Scientist: The target is a DUF86 domain-containing protein from Bacteroidales: MQSISKADILDMLLFVEERIALTIERCSGIVSVNDFLYSPDKVDIFDATCMRLQTIGEAVKNIDNLTHHDLLAGYSDVPWKSIIGLRNIISHEYLSIDPAEIFRIVKIHLPQLHSVILKIKDDVDAGSVQDLL

The starting design is a 70-residue minibinder: DMTIYEKFIAFLEDMVAHADDDPELQEDSREYLERIRSGEIDAEQAKYEFIINGGYPKQYMEFLRRLKAQ

Structure prediction before any mutation:
Amino acid sequence: MQSISKADILDMLLFVEERIALTIERCSGIVSVNDFLYSPDKVDIFDATCMRLQTIGEAVKNIDNLTHHDLLAGYSDVPWKSIIGLRNIISHEYLSIDPAEIFRIVKIHLPQLHSVILKIKDDVDAGSVQDLL
Amino acid sequence: DMTIYEKFIAFLEDMVAHADDDPELQEDSREYLERIRSGEIDAEQAKYEFIINGGYPKQYMEFLRRLKAQ
């Protein structure tokens, strides 16, 4: 059976954690959907946020694949389908990206995800979930 | 020791045999077993769909805990 090393998983979790923290920080001045849409100095924040969310979703999907869906299954209260689906934000087929949805993700869902990623990182580091790797 | 995919297959078999109180889970488990056995889908993709995408991680983790306790 092929397994990924503890150190490699910790590096990937750190990457996800840092991208989440950066996204939250860079959106700290965004207080409404209108800030994304109509402030010229803030529209670059929206574009960067969408790219960061795609990266976060891709990184979480990669962690899931490399741990054979066991690690993330161990945190069953988290909507991993939705988080992994972030990788599709830029690739919407016939619909424009919904700024209201991006706002909700950043302000409501990302802080929750950040806490869970930190918990997973601590658990992996402590060895308490080694059998899920 | 069972491989990762052997554990997932055993989980599906256990749900088919014993999940009478959750007929949707039981039916989904039967469907995915047939798809894996016919070669329509590989076990890793099926596991992603069933556990991560399909919303049954809690039942799977409970099964793994029972398996470990043996």
């Amino acid at each position: 059976m092929q397994s990924i090393s503890k150190a490699d998983i910790l590096d990937m979790l750190l990457f996800v954690e840092e991208r989440i923290a950066l996204t939250i920080e860079r959106c700290s001045g965004i207080v409404s959907v209108n800030d994304f849409l109509y402030s010229p100095d803030k529209v670059d924040i929206f574009d960067a946020t969408c790219m960061r969310l795609q990266t976060i979703g891709e990184a979480v999907k990669n962690i899931d694949n490399l741990t054979h869906h066991d690690l993330l299954a161990g945190y069953s209260d988290v909507p991993w389908k939705s988080i992994i689906g972030l990788r599709n934000i830029i690739s919407h087929e016939y619909l424009s990206i919904d700024p209201a949805e991006i706002f909700r993700i950043v302000k409501i869902h990302l802080p929750q995800l950040h806490s869970v990623i930190l918990k997973i990182k601590d658990d992996v580091d402590a060895g308490s979930v080694q059998d899920l790797l | 020791d069972m491989t990762i995919y052997e554990k997932f297959i055993a989980f599906l078999e256990d749900m088919v045999a014993h999940a009478d109180d959750d007929p949707e889970l039981q039916e989904d488990s039967r469907e995915y077993l047939e798809r894996i056995r016919s070669g329509e889908i590989d076990a890793e993709q099926a596991k992603y769909e069933f556990i991560i995408n399909g919303g049954y991680p809690k039942q799977y983790m409970e099964f793994l805990r029972r398996l470990k306790a043996q």

How does it sit on the target?

Colleague: It has no reliably predicted placement. Nobody has measured binding here; every structure and outcome comes from a structure prediction model.

Scientist: Take N53->H, in the binder's third helix, where the asparagine has no assignable contacts. Is it an upgrade or a downgrade?

Colleague: A predicted downgrade. The mutant has no settled placement either, so contacts can't explain it.

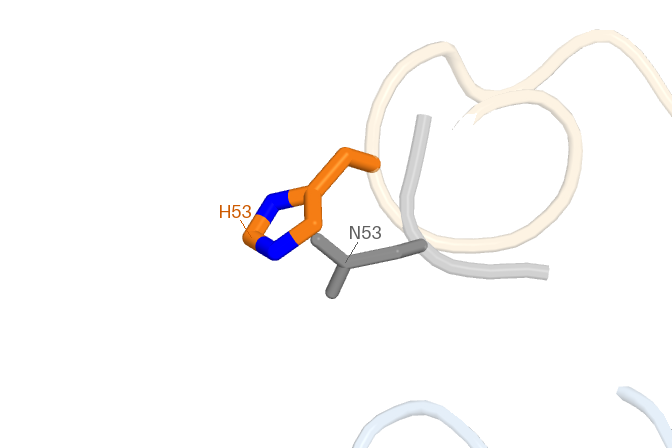
N53->H, with the old binder overlaid on the new pose, the old side chain gray and the new orange; target residues, blue in close-ups, are too distant to appear. Here and below, any dashes link polar atoms that lie close in one sampled model; the discussion ignores those that don't recur across predictions.

Scientist: Binder L64, in the fourth helix, also has no clear partner. Would ordering L64->M give me a better binder?

Colleague: No, a worse one is predicted. Its position on the target remains uncertain.

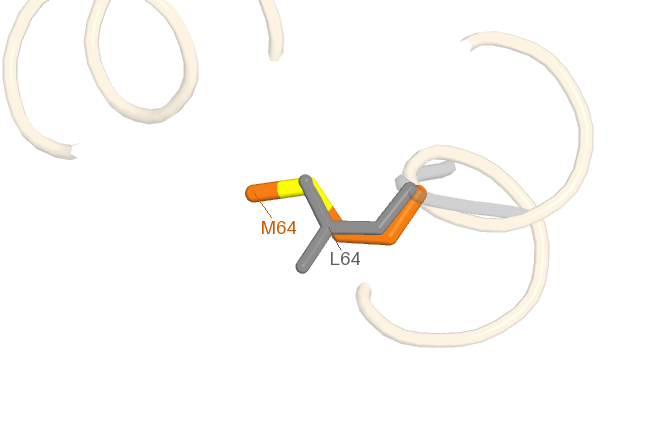
L64->M, with the old binder overlaid on the new pose and no target residue near enough to draw.

Scientist: Quick sanity check on Y60->F, in the same helix and likewise without known contacts: gain, loss, or wash?

Colleague: A computed loss. The ring loses its hydroxyl, but without a dependable pose I can't say why that matters.

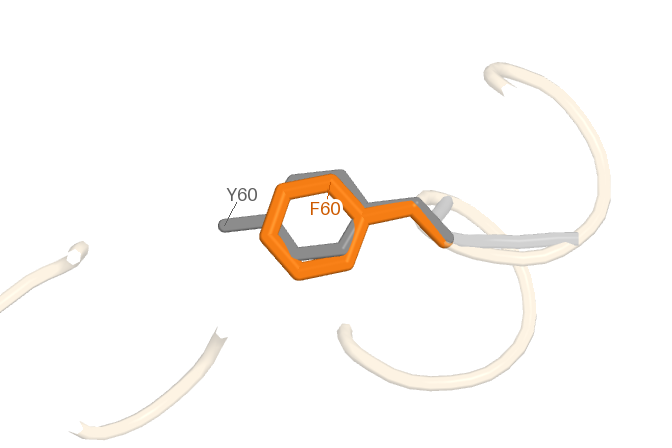
Y60->F, with the old binder overlaid on the new pose and no target residue in range.

Scientist: Judge K47->H, replacing a third-helix lysine with no defined partner. Does binding drop?

Colleague: Yes, predicted binding drops, again with no trustworthy interface to interpret. The starting sequence remains the working design.

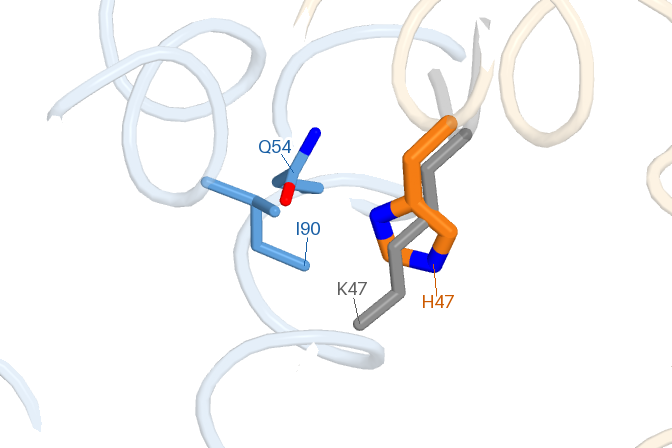
K47->H, with the old binder overlaid on the new pose, beside target Q54 and I90.

Scientist: Nearby, binder E44 has no established contacts either. Is E44->D an upgrade or a downgrade?

Colleague: A large predicted upgrade. The binder now takes a definite pose, with D44 hydrogen bonding to target H69, including through a backbone interaction. Aspartate keeps the charge but is one methylene shorter, which probably puts its carboxylate at a suitable distance from the histidine. This mutant becomes the working design.

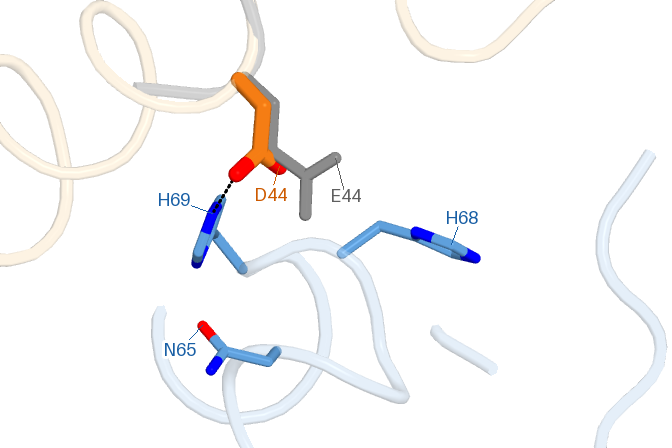
E44->D, with target N65, H68 and H69.

Scientist: In that pose, I51 in the binder's third helix only grazes target H69 and A73. Would ordering I51->N give me a better binder?

Colleague: No, the prediction is far worse, and the pose becomes uncertain. Such light contacts hardly explain that. Asparagine is more polar and less suited to helices, so it may unsettle the binder itself. I51 stays.

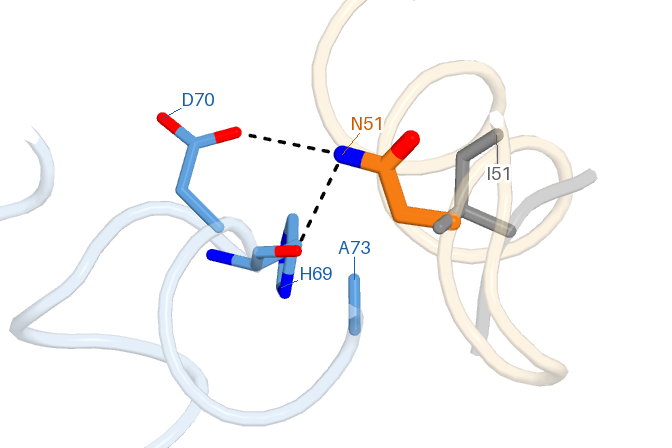
I51->N, with target H69, D70 and A73.

Scientist: Its neighbor I52 nestles against target D64, H69, L72 and A73. I52->P: gain, loss, or wash?

Colleague: A heavy predicted loss, with no reliable placement left. Proline lacks the backbone hydrogen that a helix needs, so it likely distorts this stretch while removing isoleucine's packing. We keep I52.

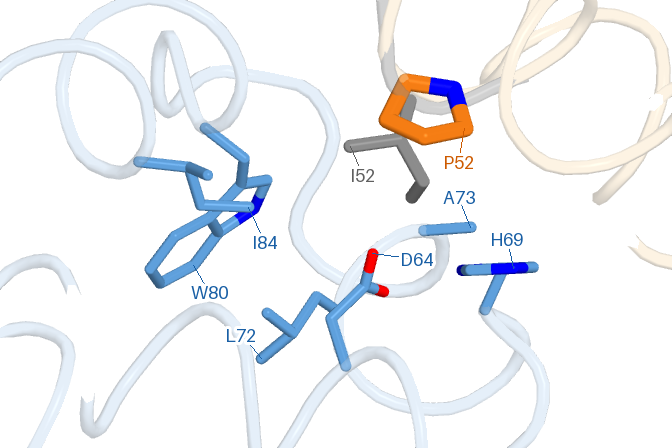
I52->P, with target D64, H69, L72, A73, W80 and I84.

Scientist: Binder L64 now just brushes target D70. Judge L64->F: does binding drop?

Colleague: Yes, modelled binding drops sharply, and the binder loses its defined position. The larger ring may crowd its surroundings, though that faint contact offers little explanation. Leucine stays.

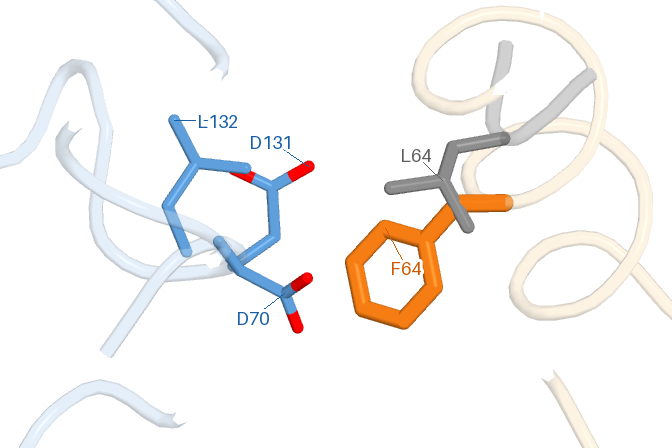
L64->F, with target D70, D131 and L132.

Scientist: In the binder's first helix, I4 rests against target H68. Is I4->K an upgrade or a downgrade?

Colleague: A predicted upgrade. K4 still lies against target H68 and adds a salt bridge to target D70. Lysine's hydrocarbon stem apparently preserves the packing while its charged tip reaches the acid. The working design is now I4->K/E44->D.

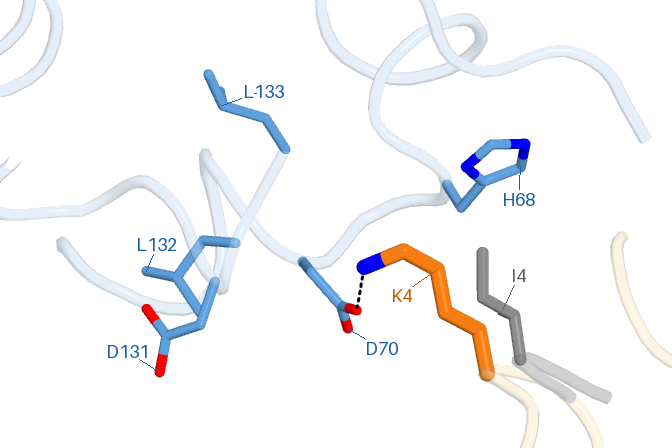
I4->K, with target H68, D70, D131, L132 and L133.

Scientist: Binder K58, in the fourth helix, leans on target S76 and forms a salt bridge with target D77. Would ordering K58->T give me a better binder?

Colleague: No, expect a worse one. T58 hydrogen bonds to target S76, and binder I51 settles against target A73, but the salt bridge disappears. The new contacts seem not to repay that loss, so we retain K58.

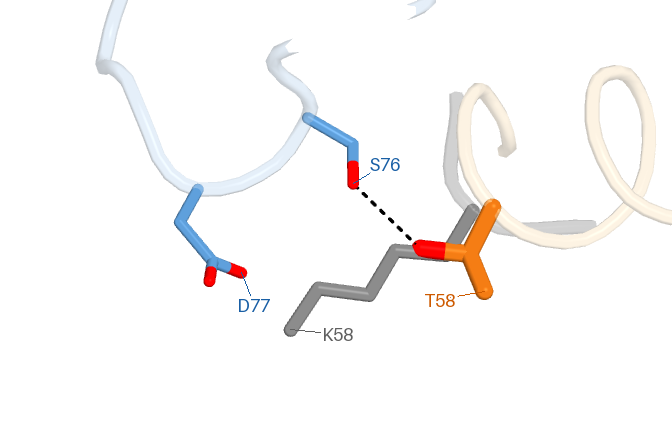
K58->T, with target S76 and D77.

Scientist: Binder D44 both touches and hydrogen bonds to target H69. Quick check on D44->Q: gain, loss, or wash?

Colleague: A large computed loss, and the pose is no longer dependable. Glutamine is as long as the original glutamate, which also gave no settled pose. That suggests aspartate's short reach matters, and D44 stays.

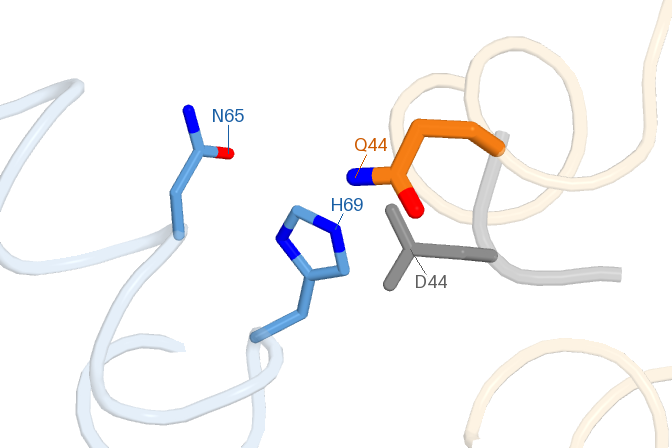
D44->Q, with target N65 and H69.

Scientist: Binder N53 now sits against target K81. Judge N53->E: does binding drop?

Colleague: No, predicted binding climbs. E53 keeps the contact with target K81, and binder I51 gains packing against target A73. A negative charge near lysine plausibly helps, although no salt bridge appears. The working design becomes I4->K/E44->D/N53->E.

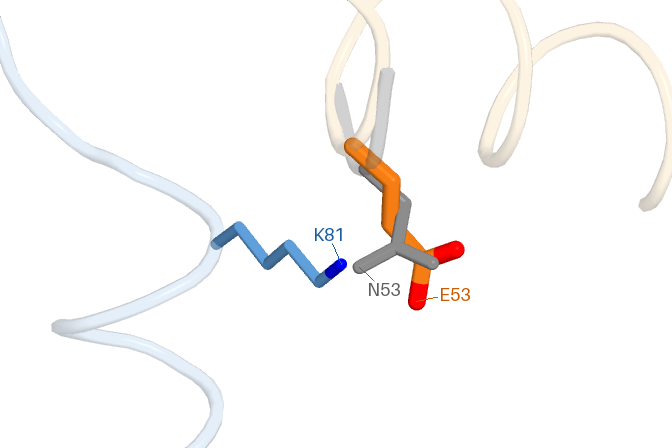
N53->E, with target K81.

Scientist: Back to binder I52, lying against target D64, H69, L72 and A73. Is I52->L an upgrade or a downgrade?

Colleague: A predicted downgrade. On the target, leucine keeps H69, L72 and A73 but trades D64 for W80. Elsewhere, binder D44 loses its backbone hydrogen bond to target H69, while binder Y48 and I51 lose their packing against target K61 and A73, respectively. Moving the side chain's branch point probably shifts how the whole helix sits. Isoleucine stays.

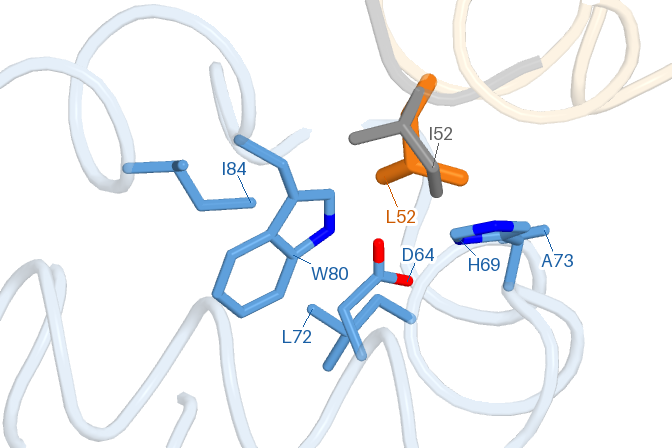
I52->L, with target D64, H69, L72, A73, W80 and I84.

Scientist: Would ordering D44->Y, replacing the aspartate that hydrogen bonds to target H69, give me a better binder?

Colleague: No, a much worse one is predicted. Tyrosine still touches target H69, but the hydrogen bonds are gone. Contact alone seems insufficient here, and the ring likely carries its hydroxyl too far out to substitute. We keep D44.

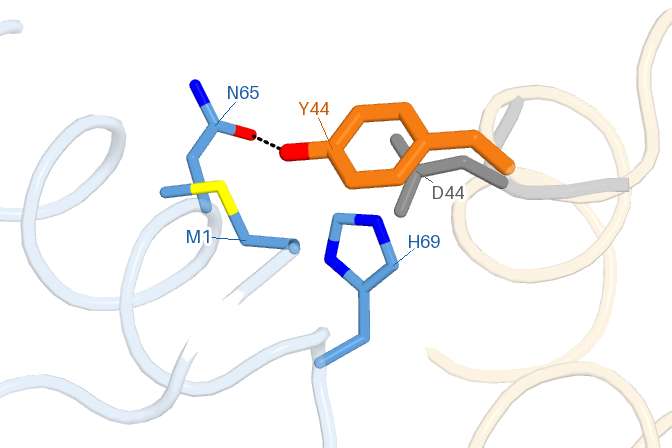
D44->Y, with target M1, N65 and H69.

Scientist: Binder K47 hydrogen bonds to the backbone of target H68, lies along target H69 and forms a salt bridge with target D70. K47->L: gain, loss, or wash?

Colleague: A steep predicted loss, leaving no clear pose. Leucine offers hydrocarbon but no charged amine, so it presumably cannot replace either polar interaction. K47 stays.

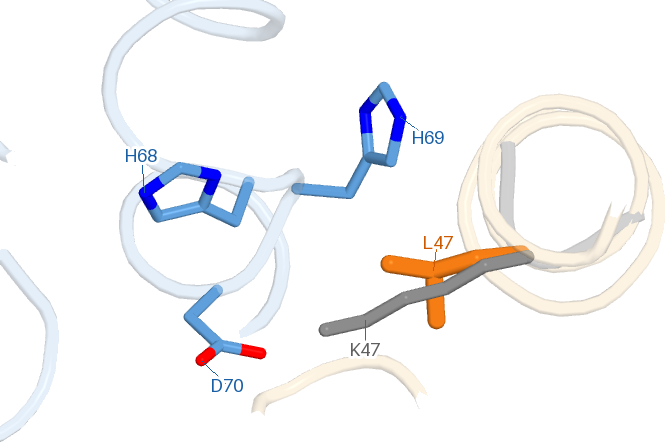
K47->L, with the mutant overlaid on the earlier design's pose, beside target H68, H69 and D70.

Scientist: Binder K4 touches target H68 and pairs with the charge of target D70. Judge K4->Y: does binding drop?

Colleague: No, modelled binding climbs. Tyrosine gives up the salt bridge, keeps the contact with target H68 and hydrogen bonds to the backbone of target L133. Both lysine and tyrosine improve on isoleucine, suggesting that this position rewards packing combined with a polar tip, and the ring may fit the histidine better. The working design takes Y4.

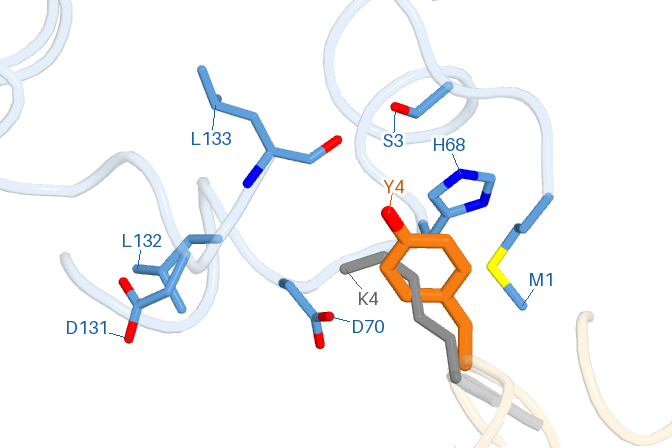
K4->Y, with target M1, S3, H68, D70, D131, L132 and L133.

Scientist: Binder I52 still contacts target D64, H69, L72 and A73. Is I52->R an upgrade or a downgrade?

Colleague: A large predicted downgrade. Arginine forms a salt bridge with target D64 and touches target L72 and W80, while binder E53 gains a salt bridge to target K81. But position 52 no longer packs against target H69 or A73, and binder D44 loses its backbone hydrogen bond. Binder Y48 and K58 also lose packing against target K61 and S76, respectively. Accommodating arginine probably costs more in overall fit than the charge pairs return, so I52 stays.

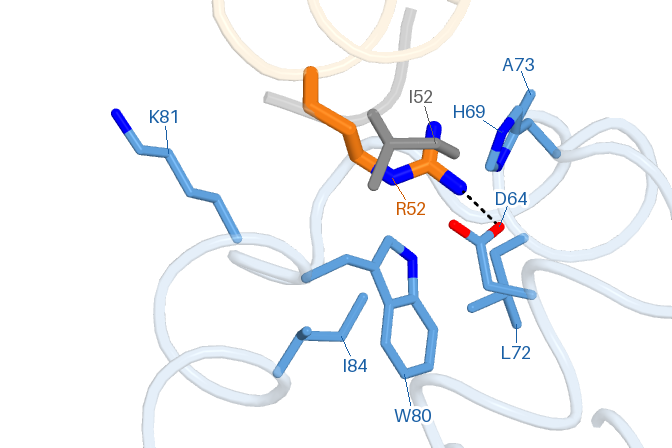
I52->R, with target D64, H69, L72, A73, W80, K81 and I84.

Scientist: Which design ranks best overall?

Colleague: I4->Y/E44->D/N53->E, which has a confidently predicted interface and ranks far above the start. Its sequence is: DMTYYEKFIAFLEDMVAHADDDPELQEDSREYLERIRSGEIDADQAKYEFIIEGGYPKQYMEFLRRLKAQ

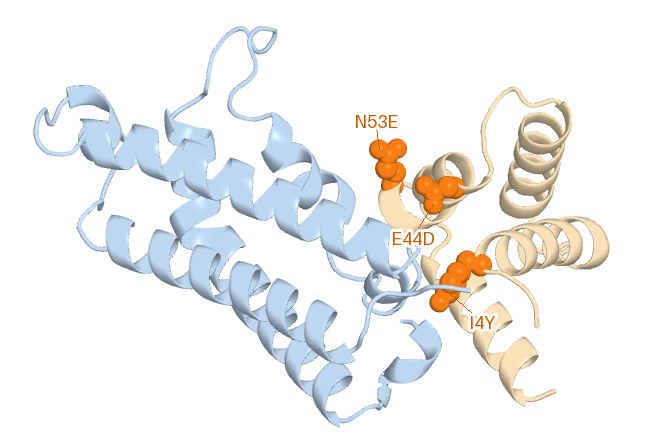
The final complex, with the target pale blue, the binder pale orange and the side chains that differ from the start as orange spheres.

Scientist: So what does this target want from a binder?

Colleague: The predictions favor a third helix fitted closely to the target's stretch from H68 to A73. That means a short aspartate at binder position 44 to hydrogen bond with target H69, lysine at 47 for target D70 and the H68 backbone, and isoleucine at 52 against target L72 and A73.

Around that center, they favor tyrosine at binder position 4 to span target H68 and L133, glutamate at 53 near target K81, and lysine at 58 opposite target D77. Binder Y48, I51, P57 and M61 add packing, Y60 hydrogen bonds to target D70, and binder K68 pairs with target D131, though no mutant tests positions 48, 57, 61 or 68.

In the binder, the predictions argue against longer side chains at 44, histidine or leucine at 47, asparagine at 51, threonine at 58, and methionine or phenylalanine at 64. At 52, they disfavor proline, arginine and even leucine. Above all, they favor preserving the fit around target H69, even over gaining salt bridges.